Mutating a minibinder against a DUF4367 domain-containing protein

The target is a DUF4367 domain-containing protein from Bacillaceae.

Target sequence: MKRLFVLFVILFLGACGNGGTSSSLEDFDNSNLKEDLKEEAFQSELPTKMPFEVKEATFTPTPGEQREVMQTFQFDGVDGQLMDLKTNSGEVHFSGTDNEEQVEIGNNEGTFGKTENGSLSLHWEDGDLTYHLMANGDEITKEELIETATSFE

Starting binder sequence: QKIHKIIGIYDDVVINAPEPNKDGKYSFYIEHKGKPFLFVSLDEEEFEEAKKKLGNNEIMKEIFDLIREIKENRDEELFKKLAELVKKAN

Computed backbone of the complex, before any changes:
Amino acid sequence: MKRLFVLFVILFLGACGNGGTSSSLEDFDNSNLKEDLKEEAFQSELPTKMPFEVKEATFTPTPGEQREVMQTFQFDGVDGQLMDLKTNSGEVHFSGTDNEEQVEIGNNEGTFGKTENGSLSLHWEDGDLTYHLMANGDEITKEELIETATSFE
Amino acid sequence: QKIHKIIGIYDDVVINAPEPNKDGKYSFYIEHKGKPFLFVSLDEEEFEEAKKKLGNNEIMKEIFDLIREIKENRDEELFKKLAELVKKAN
Repeated sequence: MKRLFVLFVILFLGACGNGGTSSSLEDFDNSNLKEDLKEEAFQSELPTKMPFEVKEATFTPTPGEQREVMQTFQFDGVDGQLMDLKTNSGEVHFSGTDNEEQVEIGNNEGTFGKTENGSLSLHWEDGDLTYHLMANGDEITKEELIETATSFE
Repeated sequence: QKIHKIIGIYDDVVINAPEPNKDGKYSFYIEHKGKPFLFVSLDEEEFEEAKKKLGNNEIMKEIFDLIREIKENRDEELFKKLAELVKKAN
């Protein structure tokens, strides 16, 4: 058999391995949230994978003049997990986290931080938008948060 | 545009401070434990009226005073103080 065929079989066997990594995020259908955004001033990208099964995902319109520059989303898990997303149009300075580190989010660079009480914070820019994810570090790992951010479409 | 919003993150308190001097309003959005704690979007006159309506709630009055201070001076220590008051009030 040709070398390309043998290589293809090996890749399939490797992909079927049960090595158990944080890469086993749940698929998330963001289409209802995307529909909620279609009349808004900008359309945030949204996750397509989540580190928990989502019971409810909510877009809350920001009151007043901030509506055109900030969008807020909450993801509630079936077992009580919580993840927050804020998307801002324009540049944002973040403050209050120590020992921040740069991480890769697909083709973007992001900043990961952990608060004193164990909340996880990840923020990155993509185009004219600034994304901010927060999660409870007792329920979600740094790697899961980054993989969630990488899944944004 | 070089003016930008500051988001302060102090444990489970998240403070969204407005862009400086955009519209003369006090526009703050504060969360505690992932839930909305306070939203204000008020001009100076409305802000003073809202503060008067707090009556004897001294912690909330102090929160309003810090919001005013932060609008004028974006000092990280003011954000930390505000976060501590939010924890006490909630």

All structures here are computer models, and the effects on binding are predictions that no experiment has checked.

The first candidate carries Ile7Val, which is predicted to be harmless. In the binder's first strand, valine keeps isoleucine's backbone hydrogen bonds with target His93 and Ser95 and its nonpolar contact with target Val92 and Phe94. Both side chains are β-branched and suit a strand. Binder Tyr10 loses its hydrogen bond to target Ser95 at no apparent cost. The starting design remains the running best.

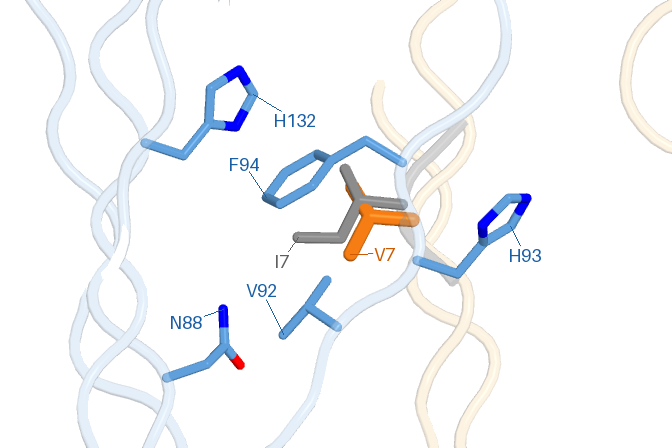
Ile7Val beside target Val92, His93 and Phe94, with the old side chain gray, the new one orange and target residues blue. Dashes in these pictures mark polar contacts in a single prediction; only those that persist from model to model count as bonds in the text.

The next candidate combines Lys5Ile, Phe39Leu and Ser41Asn, and predicted binding is about unchanged. Ile5 gives up lysine's hydrogen bonds to target Gln66 and Asn88 but rests against Asn88 and Val92. In the binder's fourth strand, Leu39 loses the ring's contact with target Pro63, and Asn41 lacks serine's hydrogen bond to target Glu65. Gains and losses may cancel, and the mutations are not kept.

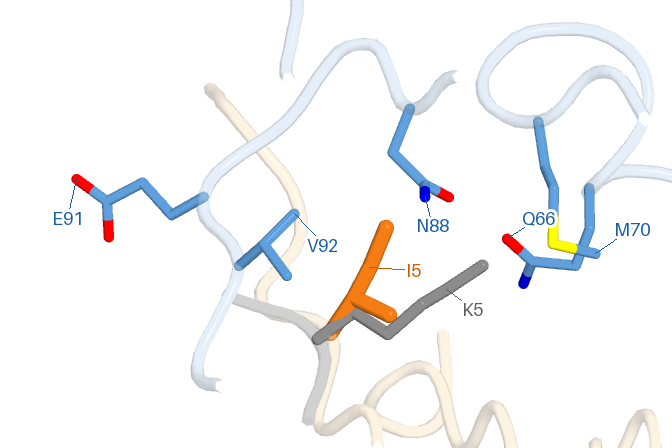
Lys5Ile near target Gln66, Asn88, Glu91 and Val92.

With Ser41Lys alone, the binder is predicted to bind more weakly. Serine hydrogen-bonds to target Glu65, and lysine might seem a natural partner for that acid, but the candidate yields no reliable bound structure. The cause is therefore unclear, and Ser41 stays.

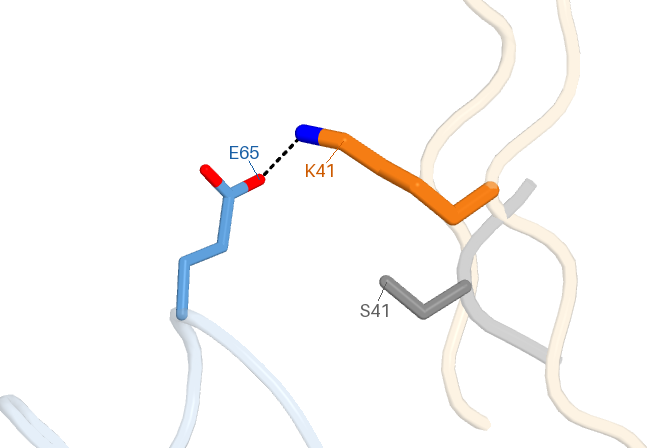
Ser41Lys beside target Glu65.

Asn16Tyr, Pro18Phe and Ser27Val together are predicted to be helpful. In the binder's second strand, Asn16 touched target Met70, while Pro18 made no lasting contact. Tyr16 now reaches both Met70 and Lys86 of the target, and Phe18 lies against Gln66 and Met70. In the third strand, Val27 trades a hydrogen bond to target Glu65 for contact with Gln66. Aromatic rings suit methionine's flexible, sulfur-containing side chain, so better coverage of Met70 may explain the gain, though no mutation is isolated. This candidate becomes the running best.

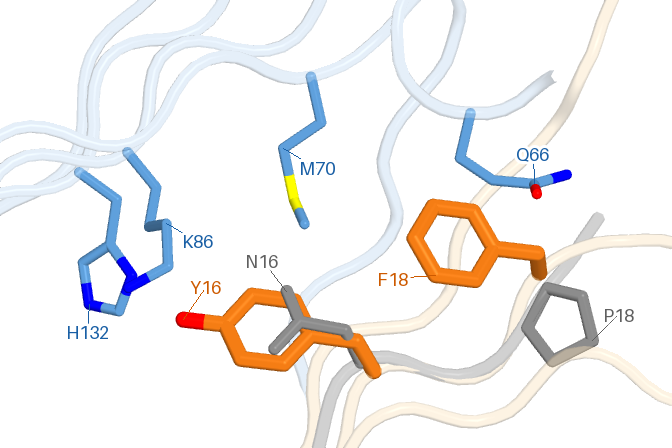
Asn16Tyr and Pro18Phe with target Gln66, Met70 and Lys86.

A candidate with Tyr10Leu, Phe18Tyr and Lys22Arg is predicted to bind much more weakly. Previously, Tyr10 met target Ser95 and Gly96, Phe18 covered Gln66 and Met70, and Lys22, in a loop, only grazed Glu65. The new complex cannot be modeled with confidence. An added hydroxyl at position 18 could be awkward beside Met70, but the three effects cannot be separated, and none is carried forward.

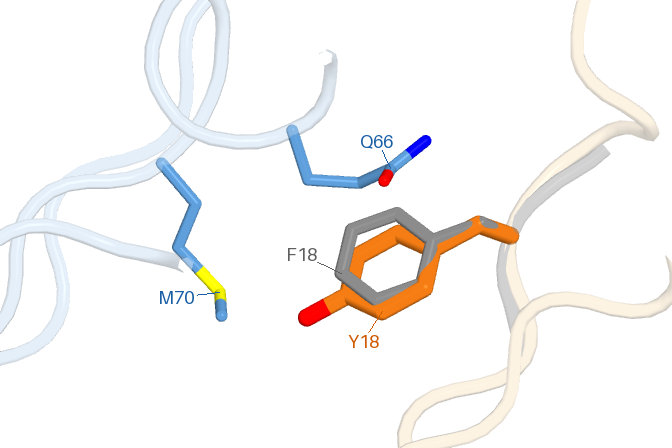
Phe18Tyr near target Gln66 and Met70, with the variant superimposed on the earlier design's pose.

Lys5Ile, now made alone, is predicted to tighten binding. In the running best, lysine hydrogen-bonds to the backbone of target Val69 and Ser89. Isoleucine forfeits these bonds but retains contact with target Asn88 and the backbone pairing with Glu91 and His93. No new contact explains the gain; a β-branched residue may steady the strand and avoid the cost of partly burying a charge. Its earlier neutral showing came with other mutations and a different background. Ile5 joins the running best.

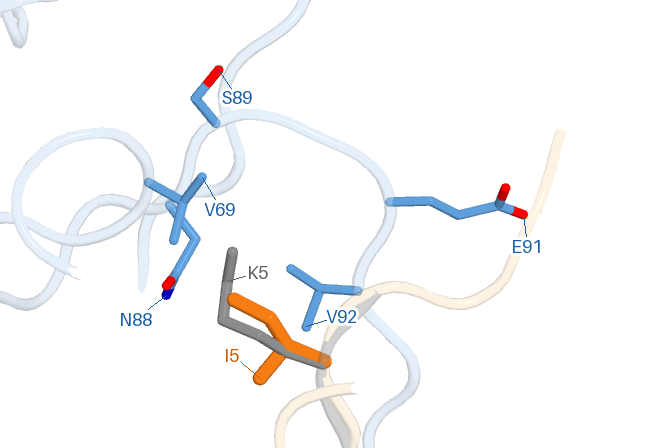
Lys5Ile among target Val69, Asn88, Ser89, Glu91 and Val92.

The combination of Ile7Leu, Tyr10Phe and Glu31Met is predicted to be very harmful. Leu7 preserves isoleucine's contacts and also reaches target His132. Phe10 stays against target Gly96 but cannot hydrogen-bond to Ser95, a bond already lost without penalty in the first candidate. Met31, in the third strand, still touches target Lys86 but cannot form glutamate's salt bridge. The missing charge pair is a plausible cause, as is leucine's lower preference for strands. The running best is unchanged.

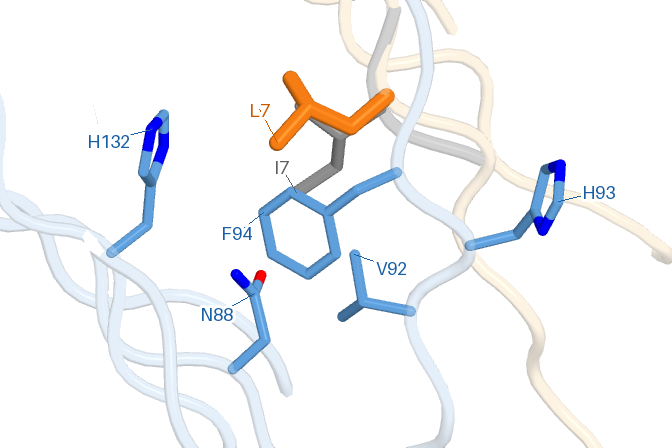
Ile7Leu beside target Val92, Phe94 and His132.

With Ile6Tyr, Gly8His and Phe39Tyr, the binder is predicted to bind more tightly. Tyr6 lies against target His93, as isoleucine did. Gly8 hardly reached the target, whereas His8 hydrogen-bonds to Ser95 and touches Gly96, contacts that binder Tyr10 now gives up. Tyr39 keeps a ring against target Pro63 and adds hydrogen bonds to the Pro63 backbone and to Gln66. Pairing ring contact with polar bonds seems to suit these sites, although the credit belongs to the set. All three enter the running best.

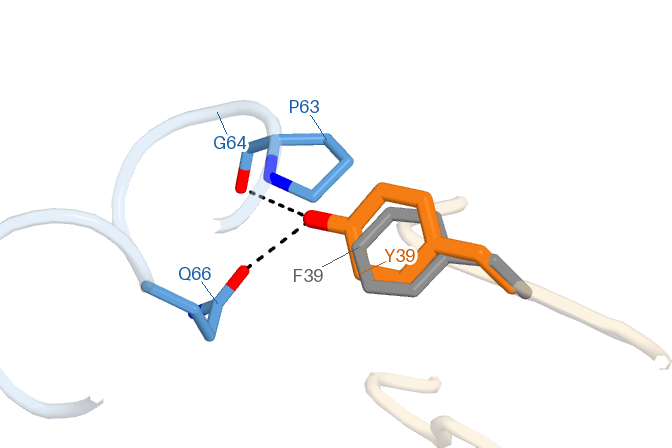
Phe39Tyr with target Pro63, Gly64 and Gln66.

Next come Phe18Met, Glu31Lys and Glu76Lys, which are predicted to weaken binding greatly. Phe18 spans target Gln66, Val69 and Met70, but methionine misses Val69. Lys31 forms a salt bridge with target Asp84 in place of glutamate's with Lys86, and it brings a positive charge toward that lysine. Position 76, in a binder helix, is marginal to the interface with either residue. The changes at 18 and 31 are thus the likelier causes, and the set is dropped.

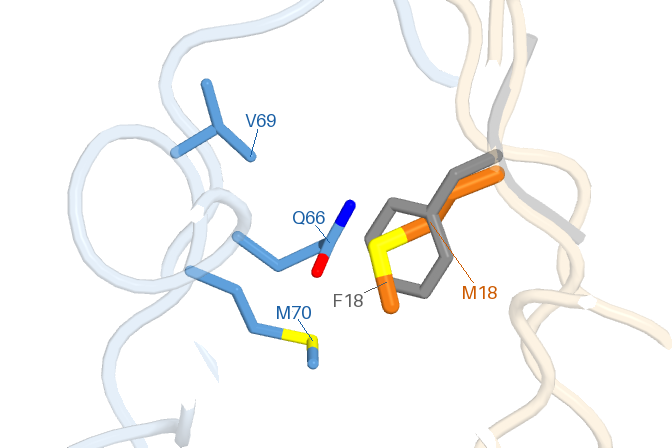
Phe18Met against target Gln66, Val69 and Met70.

Ile3Arg, Asp11Asn and Val27Leu leave predicted binding roughly where it was. Arg3 keeps the backbone hydrogen bond with target Glu91 and adds contact with Val69. In the loop after the first strand, Asn11 preserves aspartate's hydrogen bonds to the backbone of target Glu116 and Asn117 while removing a negative charge near Glu116. Leu27 has less contact with target Gln66 than valine had. Any benefit from relieving the repulsion is small or offset, and the running best stands.

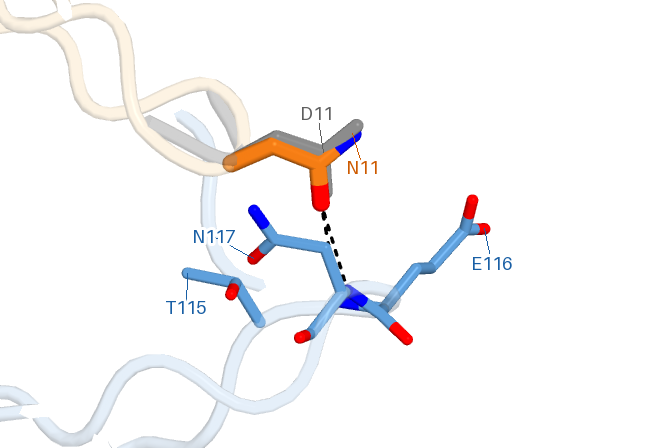
Asp11Asn beside target Thr115, Glu116 and Asn117.

Ile7Val, repeated on the present running best, is again predicted to be harmless. The shorter side chain loses target Val92 this time but still meets Phe94, and the backbone bonds with His93 and Ser95 persist. Isoleucine's extra carbon appears dispensable, but with no predicted gain from valine, Ile7 is retained.

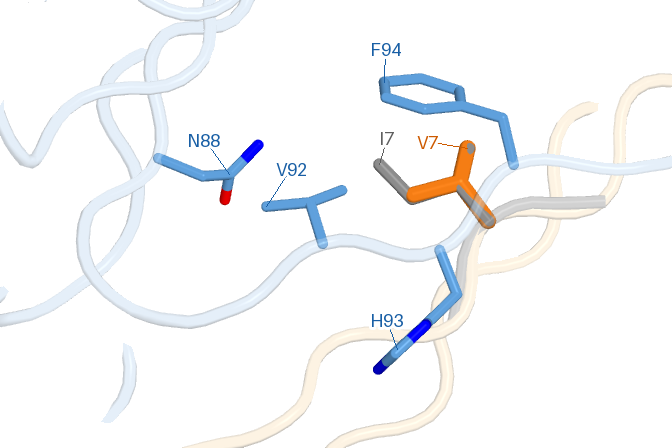
Ile7Val near target Asn88, Val92, His93 and Phe94.

Ile3Val is predicted to be neutral. Just ahead of the first strand, valine makes the same backbone hydrogen bond with target Glu91 as isoleucine and also touches Val69. That small nonpolar contact seems to count for little, and the mutation is not adopted.

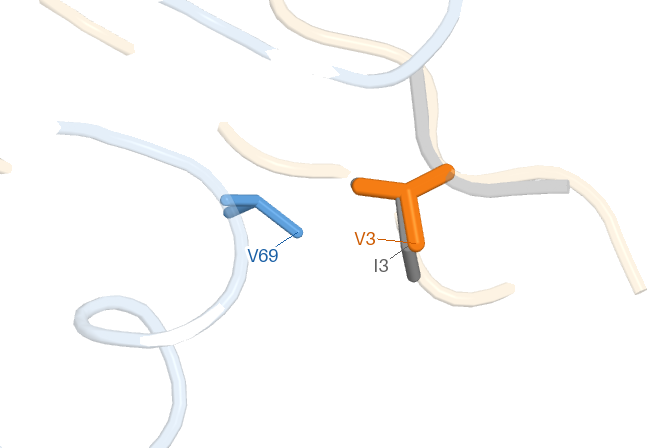
Ile3Val next to target Val69.

Ile3Arg alone likewise makes little predicted difference. Arginine keeps the backbone bond with target Glu91 but forms no salt bridge, despite the acidic target residues nearby. Since isoleucine, valine and arginine fare alike, this position probably contributes through its main chain. Ile3 stays.

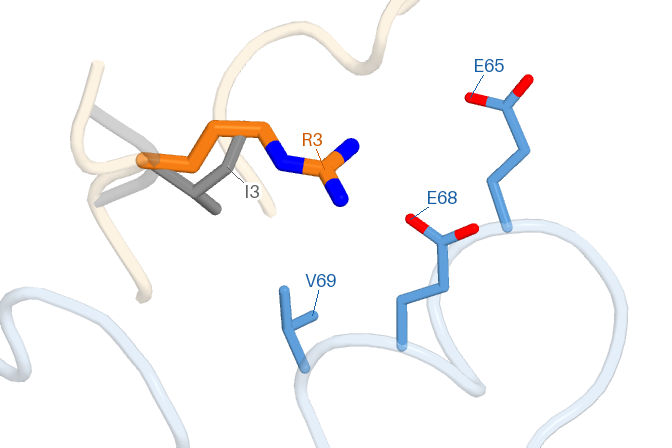
Ile3Arg with target Glu65, Glu68 and Val69.

A candidate carrying His8Gly, Phe18Pro and Tyr39Pro is predicted to bind far more weakly. Gly8 loses histidine's hydrogen bond to target Ser95 and its contact with Gly96. Pro18 touches target Gln66 but leaves Val69 and Met70, and Pro39 loses all of tyrosine's interactions with Pro63 and Gln66. Proline also lacks the amide hydrogen used in strand pairing, so the binder's own sheet may suffer. None of these mutations is kept.

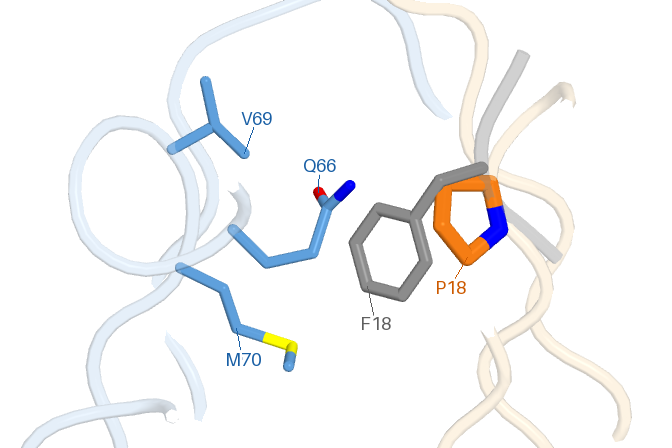
Phe18Pro near target Gln66, Val69 and Met70.

Asp12Leu, Gly34His and Tyr39Asn together are predicted to be strongly harmful. Loop position 12 only skims the target before and after. In another loop, His34 gains much that glycine lacked, touching target Leu82, Met134 and Ala135 and hydrogen-bonding to Asp84. Asn39, however, scarcely reaches target Pro63 and loses tyrosine's hydrogen bonds. That loss, or strain from replacing a loop glycine, may outweigh the new contacts. The running best is retained.

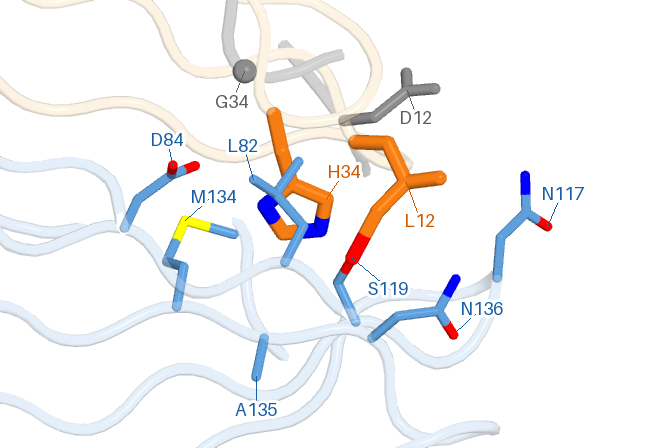
Gly34His and Asp12Leu with target Leu82, Asp84, Asn117, Ser119, Met134 and Ala135.

The best design overall carries Lys5Ile, Ile6Tyr, Gly8His, Asn16Tyr, Pro18Phe, Ser27Val and Phe39Tyr. It is predicted to bind much more tightly than the starting design, and its interface is modeled with confidence.

Final binder sequence: QKIHIYIHIYDDVVIYAFEPNKDGKYVFYIEHKGKPFLYVSLDEEEFEEAKKKLGNNEIMKEIFDLIREIKENRDEELFKKLAELVKKAN

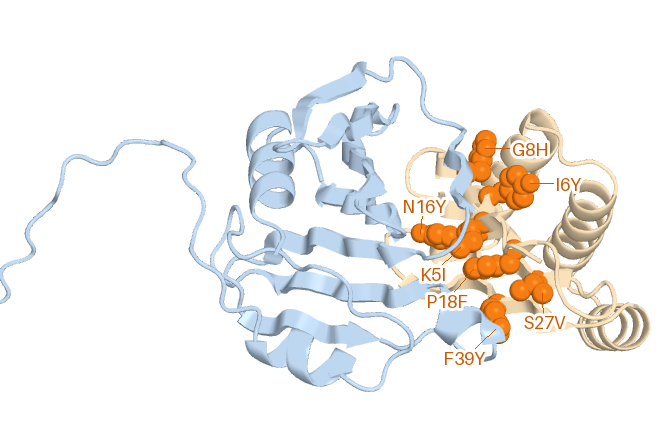
The whole final complex, with the target pale blue, the binder pale orange and side chains that differ from the start shown as orange spheres.

Against this target, the predictions favor a binder strand that pairs with the backbone from target Glu91 to Ser95. Along that strand they favor β-branched nonpolar residues: isoleucine at binder position 5, and isoleucine or valine at 7, facing target Phe94. Binder Ile9 continues the pairing, and position 3 accepts varied side chains. Tyr6 and His8 suit target His93 and Ser95, while aspartate or asparagine at 11 can bond to the backbone of target Glu116 and Asn117.

Beside the strand, the favored arrangement surrounds target Met70 with binder Tyr16, Phe18 and Tyr29, sets Val27 against target Gln66, pairs Glu31 with target Lys86, and places Tyr39 where its ring and hydroxyl can engage target Pro63 and Gln66. The predictions argue against lysine at binder position 41. They also discourage replacing Phe18, Glu31 or Tyr39 once these are in place, although that evidence comes from combined mutations. Added contacts alone do not ensure tighter predicted binding.